# A minibinder against a bacterial AraC family transcriptional regulator

Target sequence: MERKVRWRKQTLRLKDNHTWKAPPGYNVFVLDRGAVRFNFPKDWVTVPASDCVALYDRRPPNDNCRLAVSYLRLPPMDWTGLPLDELIASVIEGDQRRILARGDIIKADRADLELAWREIRFQDPSENCEAFSRIALARWANLQALITFDFWARDAAWLESVWDEVMRTVELGRFVSDPTAGDTLH

Starting binder, 70 residues: MILSHKELLLKIIKIVKEAIEKENEENGKNYVLEEPKGLGDDEVEFEEIIVEADIEDDEDKVIQFRKLPN

Modelled complex:
Amino acid sequence: MERKVRWRKQTLRLKDNHTWKAPPGYNVFVLDRGAVRFNFPKDWVTVPASDCVALYDRRPPNDNCRLAVSYLRLPPMDWTGLPLDELIASVIEGDQRRILARGDIIKADRADLELAWREIRFQDPSENCEAFSRIALARWANLQALITFDFWARDAAWLESVWDEVMRTVELGRFVSDPTAGDTLH
Amino acid sequence: MILSHKELLLKIIKIVKEAIEKENEENGKNYVLEEPKGLGDDEVEFEEIIVEADIEDDEDKVIQFRKLPN
């Protein structure tokens, strides 16, 4: 049985002196006051699901890709015993006969959070074409986020820059007290 | 089939819970994983804020995405 999720989306008039910054064509996605944030293309559509918030390049079913995010609140124990690259390796993407390649696990060069991801390339039998699925895990303090990105291989060239920007800008636990003023504060 | 976001999340939760159980047993703790939004018994609300940001400063940002060794 699907869980019913109520979703609150806000569009705010920013103050003249606000501190939000993003590259041209990008907005900032902020989940639960800052539990997770990242830059995303400004014309994308957000849709809540039972397990995540999904962000599409176009309103389904006309979409070409799906970016999804969810997060866990971890207890305050020492999580260095479960590094994210090992966690990705342990979460075996289902045994699929159509998997064409499993990419290396990539650990991001970021001092501010632990971040790792992996790409799977596969043949989609229903659409008879190649697709990519990227799985990223991020951890900071007591928060751990799962970000997935699914897209057709034919779209990879233009979606690579989107993924790079998401991975560059993902932050956890940077809570916002007044979103009309900027991204400051706990 | 390639695992969906939900299937991946559930597998991650299982492994995380196992790590918590081990910590509790070994170190006498009573940690519990909070139910993730959407997976618990109760109806929940997500809050999403979309912020239309100003253009970043003229200085180029260095994007450092590296493939790390296995």
């Amino acid at each position: 049985m699907e869980r019913k999720v109520r979703w609150r989306k806000q569009t705010l008039r920013l103050k003249d002196n606000h501190t939000w910054k993003a590259p041209p064509g990008y907005n900032v996605f902020v989940l639960d006051r800052g539990a997770v944030r990242f830059n995303f293309p400004k014309d994308w559509v957000t849709v809540p699901a039972s397990d995540c918030v999904a962000l599409y390049d176009r309103r389904p079913p006309n979409d070409n890709c799906r970016l999804a995010v969810s997060y866990l609140r971890l207890p305050p124990m020492d999580w260095t015993g479960l590094p994210l690259d090992e966690l990705i390796a342990s979460v075996i993407e289902g045994d699929q006969r159509r998997i064409l390649a499993r990419g290396d696990i990539i650990k991001a060069d970021r001092a501010d959070l632990e971040l790792a991801w992996r790409e799977i390339r596969f043949q989609d039998p229903s659409e008879n074409c190649e697709a990519f699925s990227r799985i990223a895990l991020a951890r900071w303090a007591n928060l751990q986020a799962l970000i997935t990105f699914d897209f057709w291989a034919r779209d990879a060239a233009w979606l690579e820059s989107v993924w790079d920007e998401v991975m560059r800008t993902v932050e956890l636990g940077r809570f916002v007290s007044d979103p009309t003023a900027g991204d400051t504060l706990h | 089939m390639i695992l969906s976001h939900k299937e991946l999340l559930l597998k991650i939760i299982k492994i995380v819970k196992e790590a918590i159980e081990k910590e509790n047993e070994e170190n006498g703790k009573n940690y519990v994983l909070e139910e993730p939004k959407g997976l618990g018994d109760d109806e929940v609300e997500f809050e999403e804020i979309i912020v239309e940001a100003d253009i970043e400063d003229d200085e180029d940002k260095v994007i450092q995405f590296r493939k790390l060794p296995n």

The binder's helix lies across a largely hydrophobic target surface that includes Leu72, Trp79, Val91 and Leu146. Its first strand pairs with the target's backbone along Arg6 to Gln10 and Val28 to Asp32, while its second strand makes little contact. All structures and binding effects here are computed rather than measured.

## The N-terminal end

The first variant is L8F+I63M. Binder Leu8, in the helix, rests against target Val91 and Ile135, while Ile63, in the second strand, has no steady partner. If the binder takes on both mutations, its engagement will likely be preserved. Phe8 adds target Ile92 and Met63 stays out of contact. Binder Leu9 loses target Leu72, so gains and losses may cancel. The start remains the current lead.

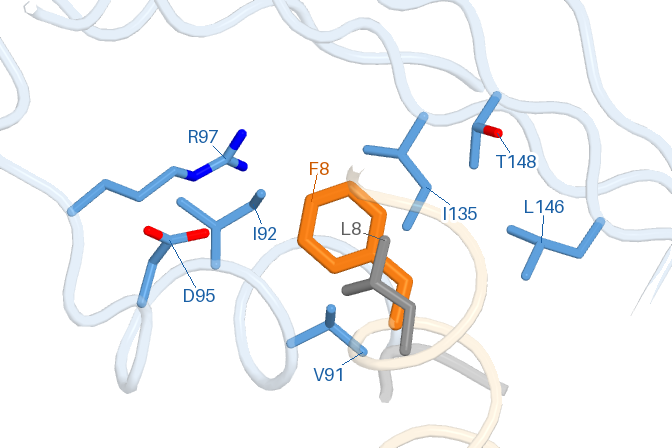
L8F, with the old side chain gray, the new one orange and target residues blue, including Val91, Ile92 and Ile135. These views use one predicted model apiece and draw its polar contacts as dashes; the description keeps to bonds found in a majority of the models.

M1E replaces a terminal methionine that grazes target Asp95. Between the current lead and this variant, neither is predicted to bind better. Glu1 only brushes target Arg97 and Pro125, apparently trading one marginal contact for another.

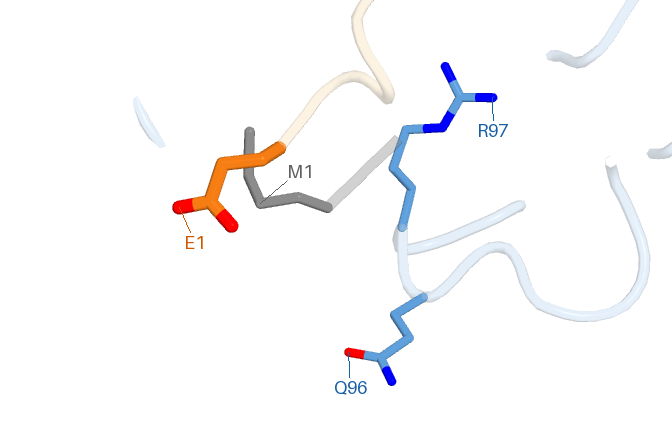
M1E beside target Gln96 and Arg97.

## The strands

M1E+Q64M pairs that mutation with one at binder Gln64, a second-strand residue without steady target contact. When you put both into the binder, predicted affinity rises, and this becomes the current lead. The pose shifts: Met64 makes a backbone hydrogen bond with target Gln10 and lies against Pro179, while Glu1 has no lasting partner. Since M1E alone changed little, Q64M is the likelier cause, perhaps because a nonpolar side chain helps seat the second strand.

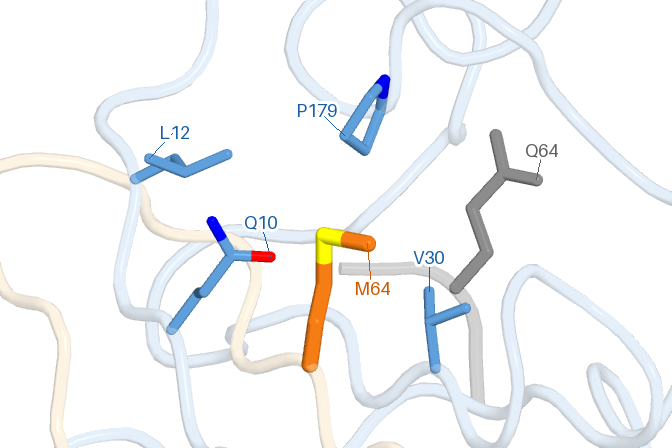
Q64M near target Gln10, Val30 and Pro179, with the old binder laid onto the new pose.

F46W enlarges a first-strand residue that now only skims target Trp7. With this mutation, engagement will likely be enhanced, and it is carried into the current lead. Trp46 nestles against target Leu31, Pro48 and Val53, hydrogen-bonds to the backbone of Ala49, and pairs its own backbone with Arg6 and Arg8. The neighboring strand pairing rearranges too. The indole probably suits this site by combining a broad surface with a hydrogen-bond donor that phenylalanine lacks.

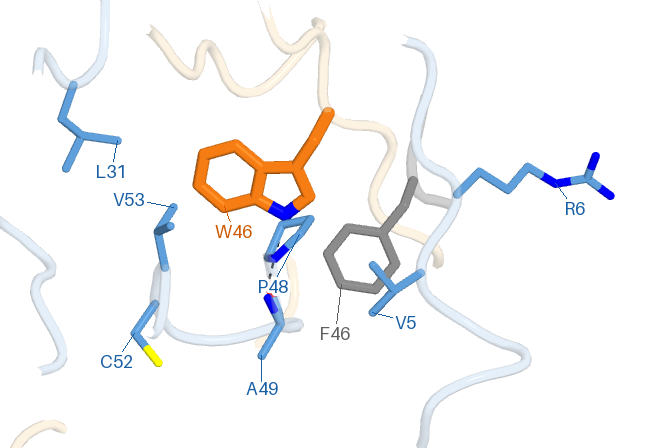
F46W among target Leu31, Pro48, Ala49 and Val53, with the old binder laid onto the new pose.

## The helix edge and loops

K11R alters a helix lysine that leans on target Val91. Neither the current lead nor the variant emerges as the better predicted binder. Arg11 keeps that contact and hydrogen-bonds to the valine's backbone, but competition from water may leave the bond worth little.

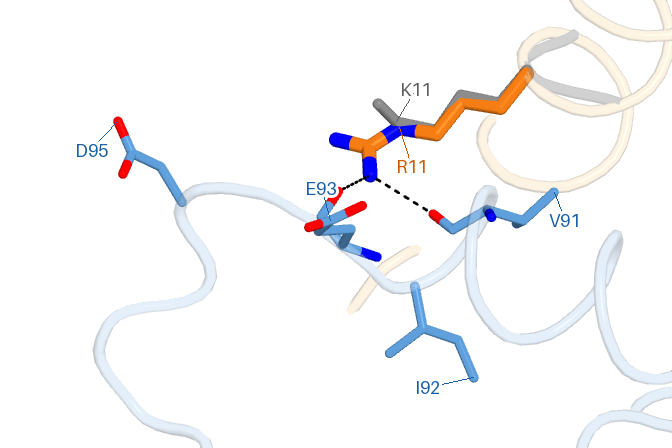
K11R beside target Val91 and Asp95.

L3Q+E59D changes two binder loops, where Leu3 touches target Gln96 and Glu59 bonds through its backbone to target Lys42. With both in place, predicted affinity holds, and the lead is unchanged. Gln3 grazes target Val91 and Asp95, and Asp59 forms a salt bridge with Lys42. Binder Glu1 also approaches target Asp150, and that repulsion could offset any gain.

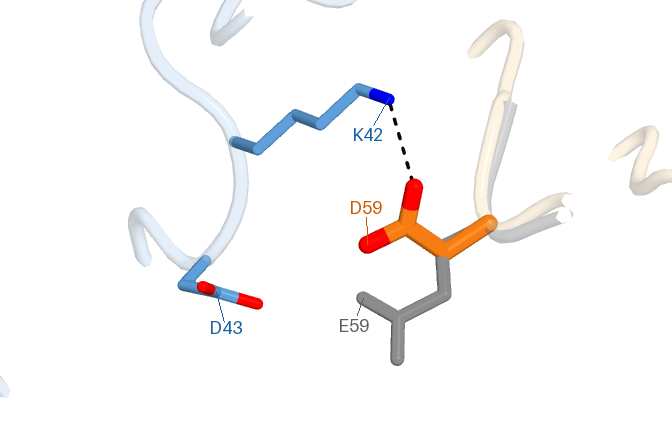
E59D beside target Lys42 and Asp43.

## Around target Arg6

In D41Q+E45A, binder Asp41 starts without a steady partner and Glu45 lies against target Arg6. If the binder takes on this pair, engagement will likely be impaired. Gln41 brushes target Lys4, and Ala45 still meets Arg6. Removing negative charge beside this basic stretch is a plausible cost, though the mutations cannot be judged separately.

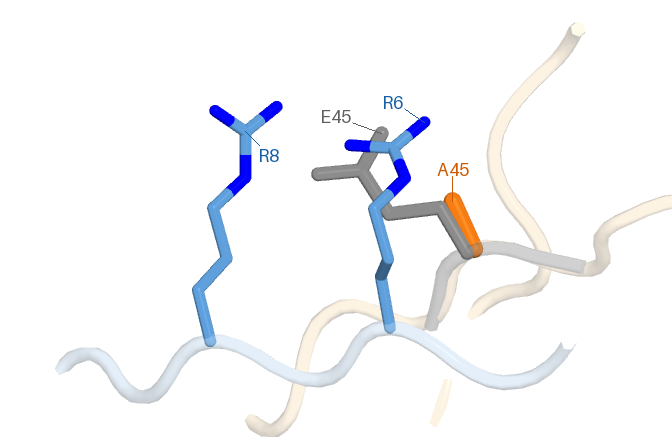
E45A beside target Arg6 and Arg8.

L68F changes a binder tail residue in glancing contact with target Arg8. Of the two designs, the current lead is expected to bind better. Phe68 lies against target Arg6 and Arg8 and pairs with the Arg6 backbone, while binder Val44 loses its pairing with Lys4 and Arg6. The tail seems to compete with the first strand.

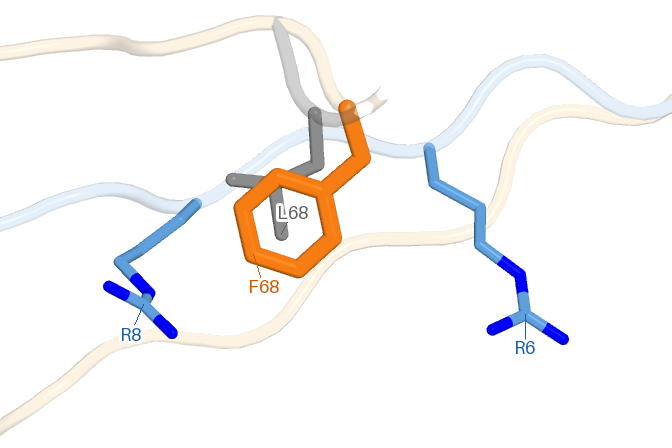
L68F beside target Arg6 and Arg8.

## The helix and connecting loops

I12A+D42P alters binder Ile12, which sits against target Leu137 and Leu146, and Asp42, a loop residue without steady contact. When you introduce both, modelled affinity falls. The pose shifts, Ala12 only skims target Leu87 and Val91, and binder Val44 again loses its pairing. Pro42 finds no partner. Lost hydrophobic bulk, a stiffened loop or both could be responsible.

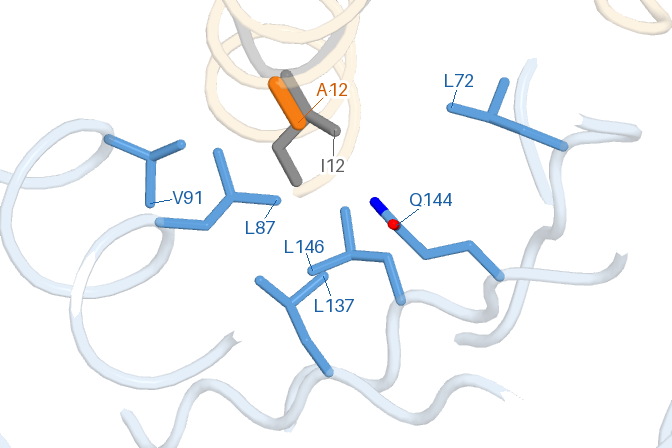
I12A among target Leu87, Val91, Leu137 and Leu146.

K11H+D60N replaces the lysine on target Val91 and an aspartate salt-bridged to target Lys42. Engagement will likely be preserved, so the lead stays. His11 still touches Val91, while Asn60 meets target Ala22 and hydrogen-bonds to the backbones of Pro23 and Tyr26, perhaps compensating for the salt bridge.

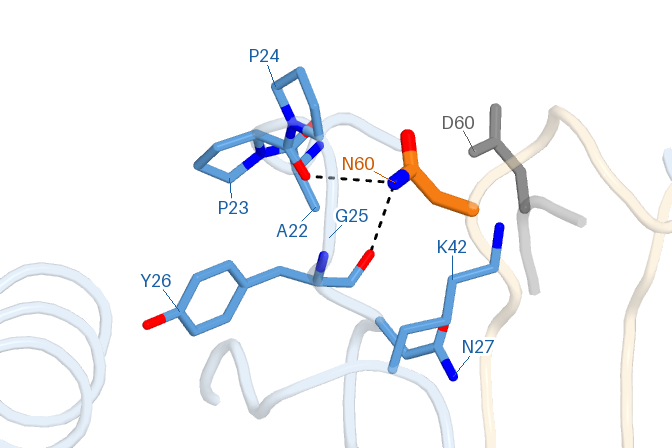
D60N near target Ala22, Pro23, Tyr26 and Lys42.

## The second strand and the helix

I63M now comes alone. In the current lead, binder Ile63 pairs with the backbone of target Val28 and Val30 and rests on Phe40 and Thr46. Of the two designs, the lead is by far the better predicted binder. Met63 keeps those contacts and adds target Thr11, so local contacts do not explain the drop, although pairing changes near the start of the first strand. A β-branched residue may hold the second strand in shape better, which would have mattered little in L8F+I63M, where this position was off the interface.

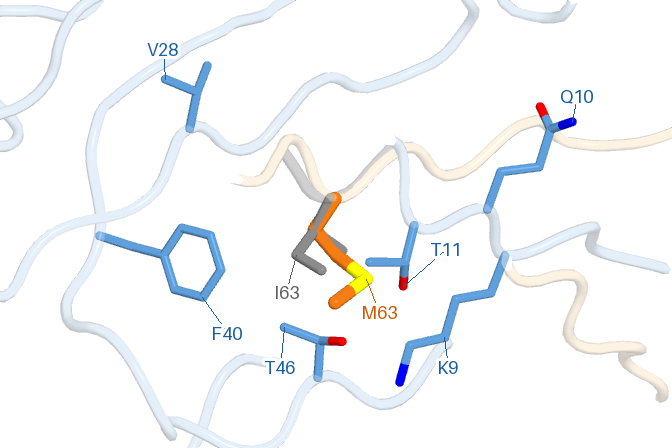
I63M among target Thr11, Val28, Phe40 and Thr46.

K11Y returns to the binder lysine on target Val91. When you put tyrosine there, predicted affinity holds. Tyr11 covers target Ser90 and Val91 and hydrogen-bonds to the Ser90 backbone. Every residue tried here reaches Val91 without displacing the lead, which suggests a tolerant edge position.

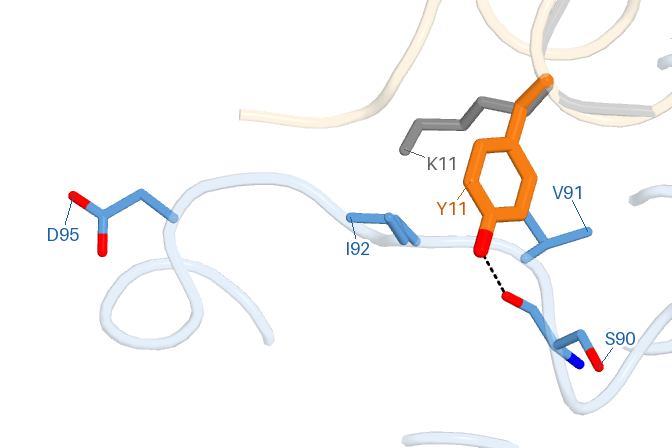
K11Y beside target Ser90 and Val91.

L3H+E43D changes the leucine on target Gln96 and a glutamate that touches target Lys4 and salt-bridges Arg6. If the binder takes on both, engagement will likely stay much the same, and neither is kept. His3 meets target Asp95 and Arg97, while Asp43 only grazes target Arg3 and Lys4. The salt bridge may be dispensable, or His3 may make up for it.

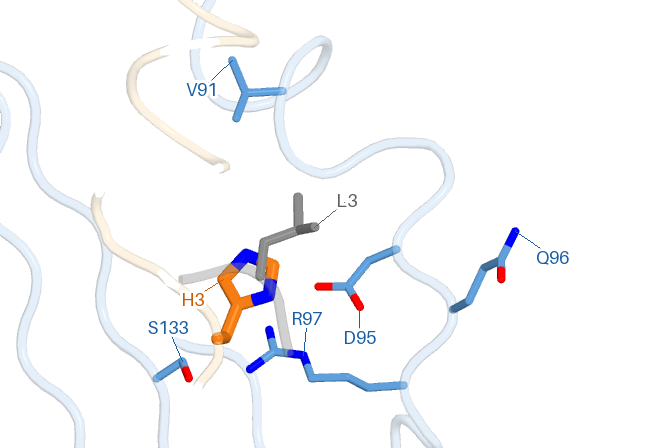
L3H near target Asp95, Gln96 and Arg97.

In K37M+F65S, binder Lys37 starts out brushing target Ser50, while Phe65 fits against target Phe29, Thr46, Pro48 and Val53. The current lead is predicted to bind far better than this variant. Ser65 retains backbone pairing with target Val30 and Asp32 but packs only against Phe29, and Met37 gains target Leu31, Cys52 and Ser70. Losing the aromatic ring is a natural explanation, though neither mutation is tested alone.

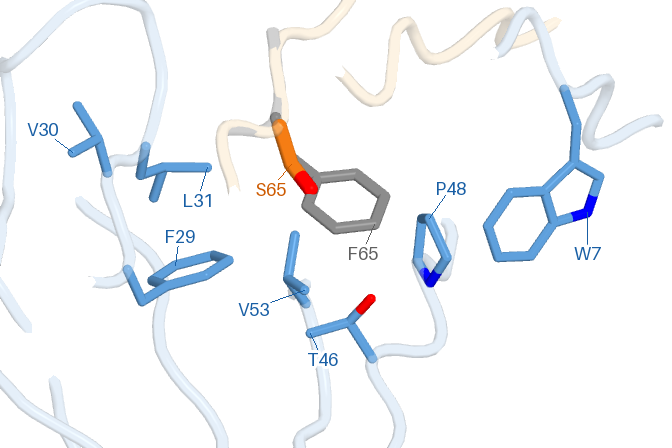
F65S among target Phe29, Thr46, Pro48 and Val53.

I12V+K37D alters the isoleucine on target Leu137 and Leu146 and the lysine near target Ser50. With both in the binder, computed affinity holds, and the lead stands. Val12 lightly touches target residues including Leu72, Val91 and Leu137, and Asp37 still grazes Ser50. Valine may retain enough bulk where alanine does not, but D42P clouds that comparison.

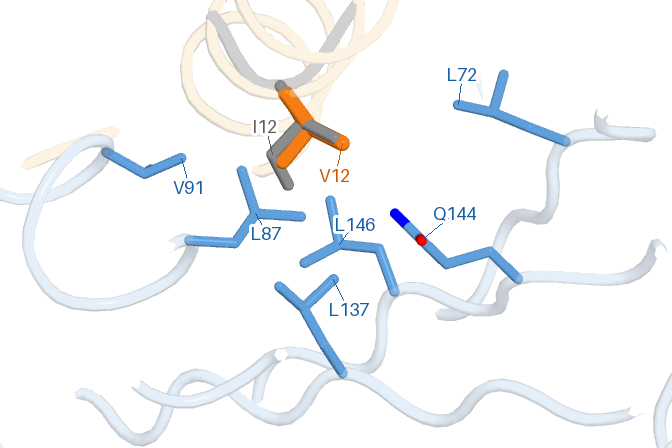
I12V among target Leu72, Val91, Leu137 and Leu146.

## What the target wants

The best design carries M1E+F46W+Q64M and is predicted to bind far better than the start.

Final sequence: EILSHKELLLKIIKIVKEAIEKENEENGKNYVLEEPKGLGDDEVEWEEIIVEADIEDDEDKVIMFRKLPN

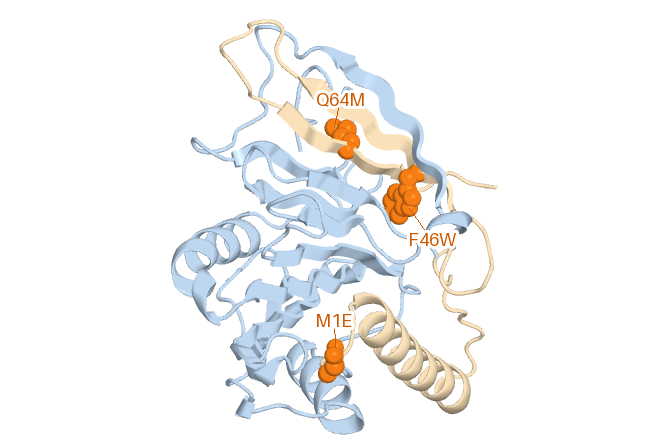
The final complex, with the target pale blue, the binder pale orange and side chains that differ from the start as orange spheres.

The predictions favor a binder with both strands paired to the target's backbone and anchored by hydrophobic side chains. That means tryptophan at binder position 46, against target Leu31, Pro48 and Val53, and methionine at 64, which ends up on target Trp20, Val30, Val176 and Pro179. Isoleucine is strongly preferred to methionine at 63, and position 65 probably needs its aromatic ring.

On the helix, the models suggest keeping a branched aliphatic residue at 12, while 11 accepts varied side chains. Binder His5 hydrogen-bonds to target Ser70 and Thr148, but its importance is untested. The predictions argue against removing the acids at 41 and 45 together, combining alanine at 12 with proline at 42, or placing phenylalanine at 68, where it may compete for target Arg6.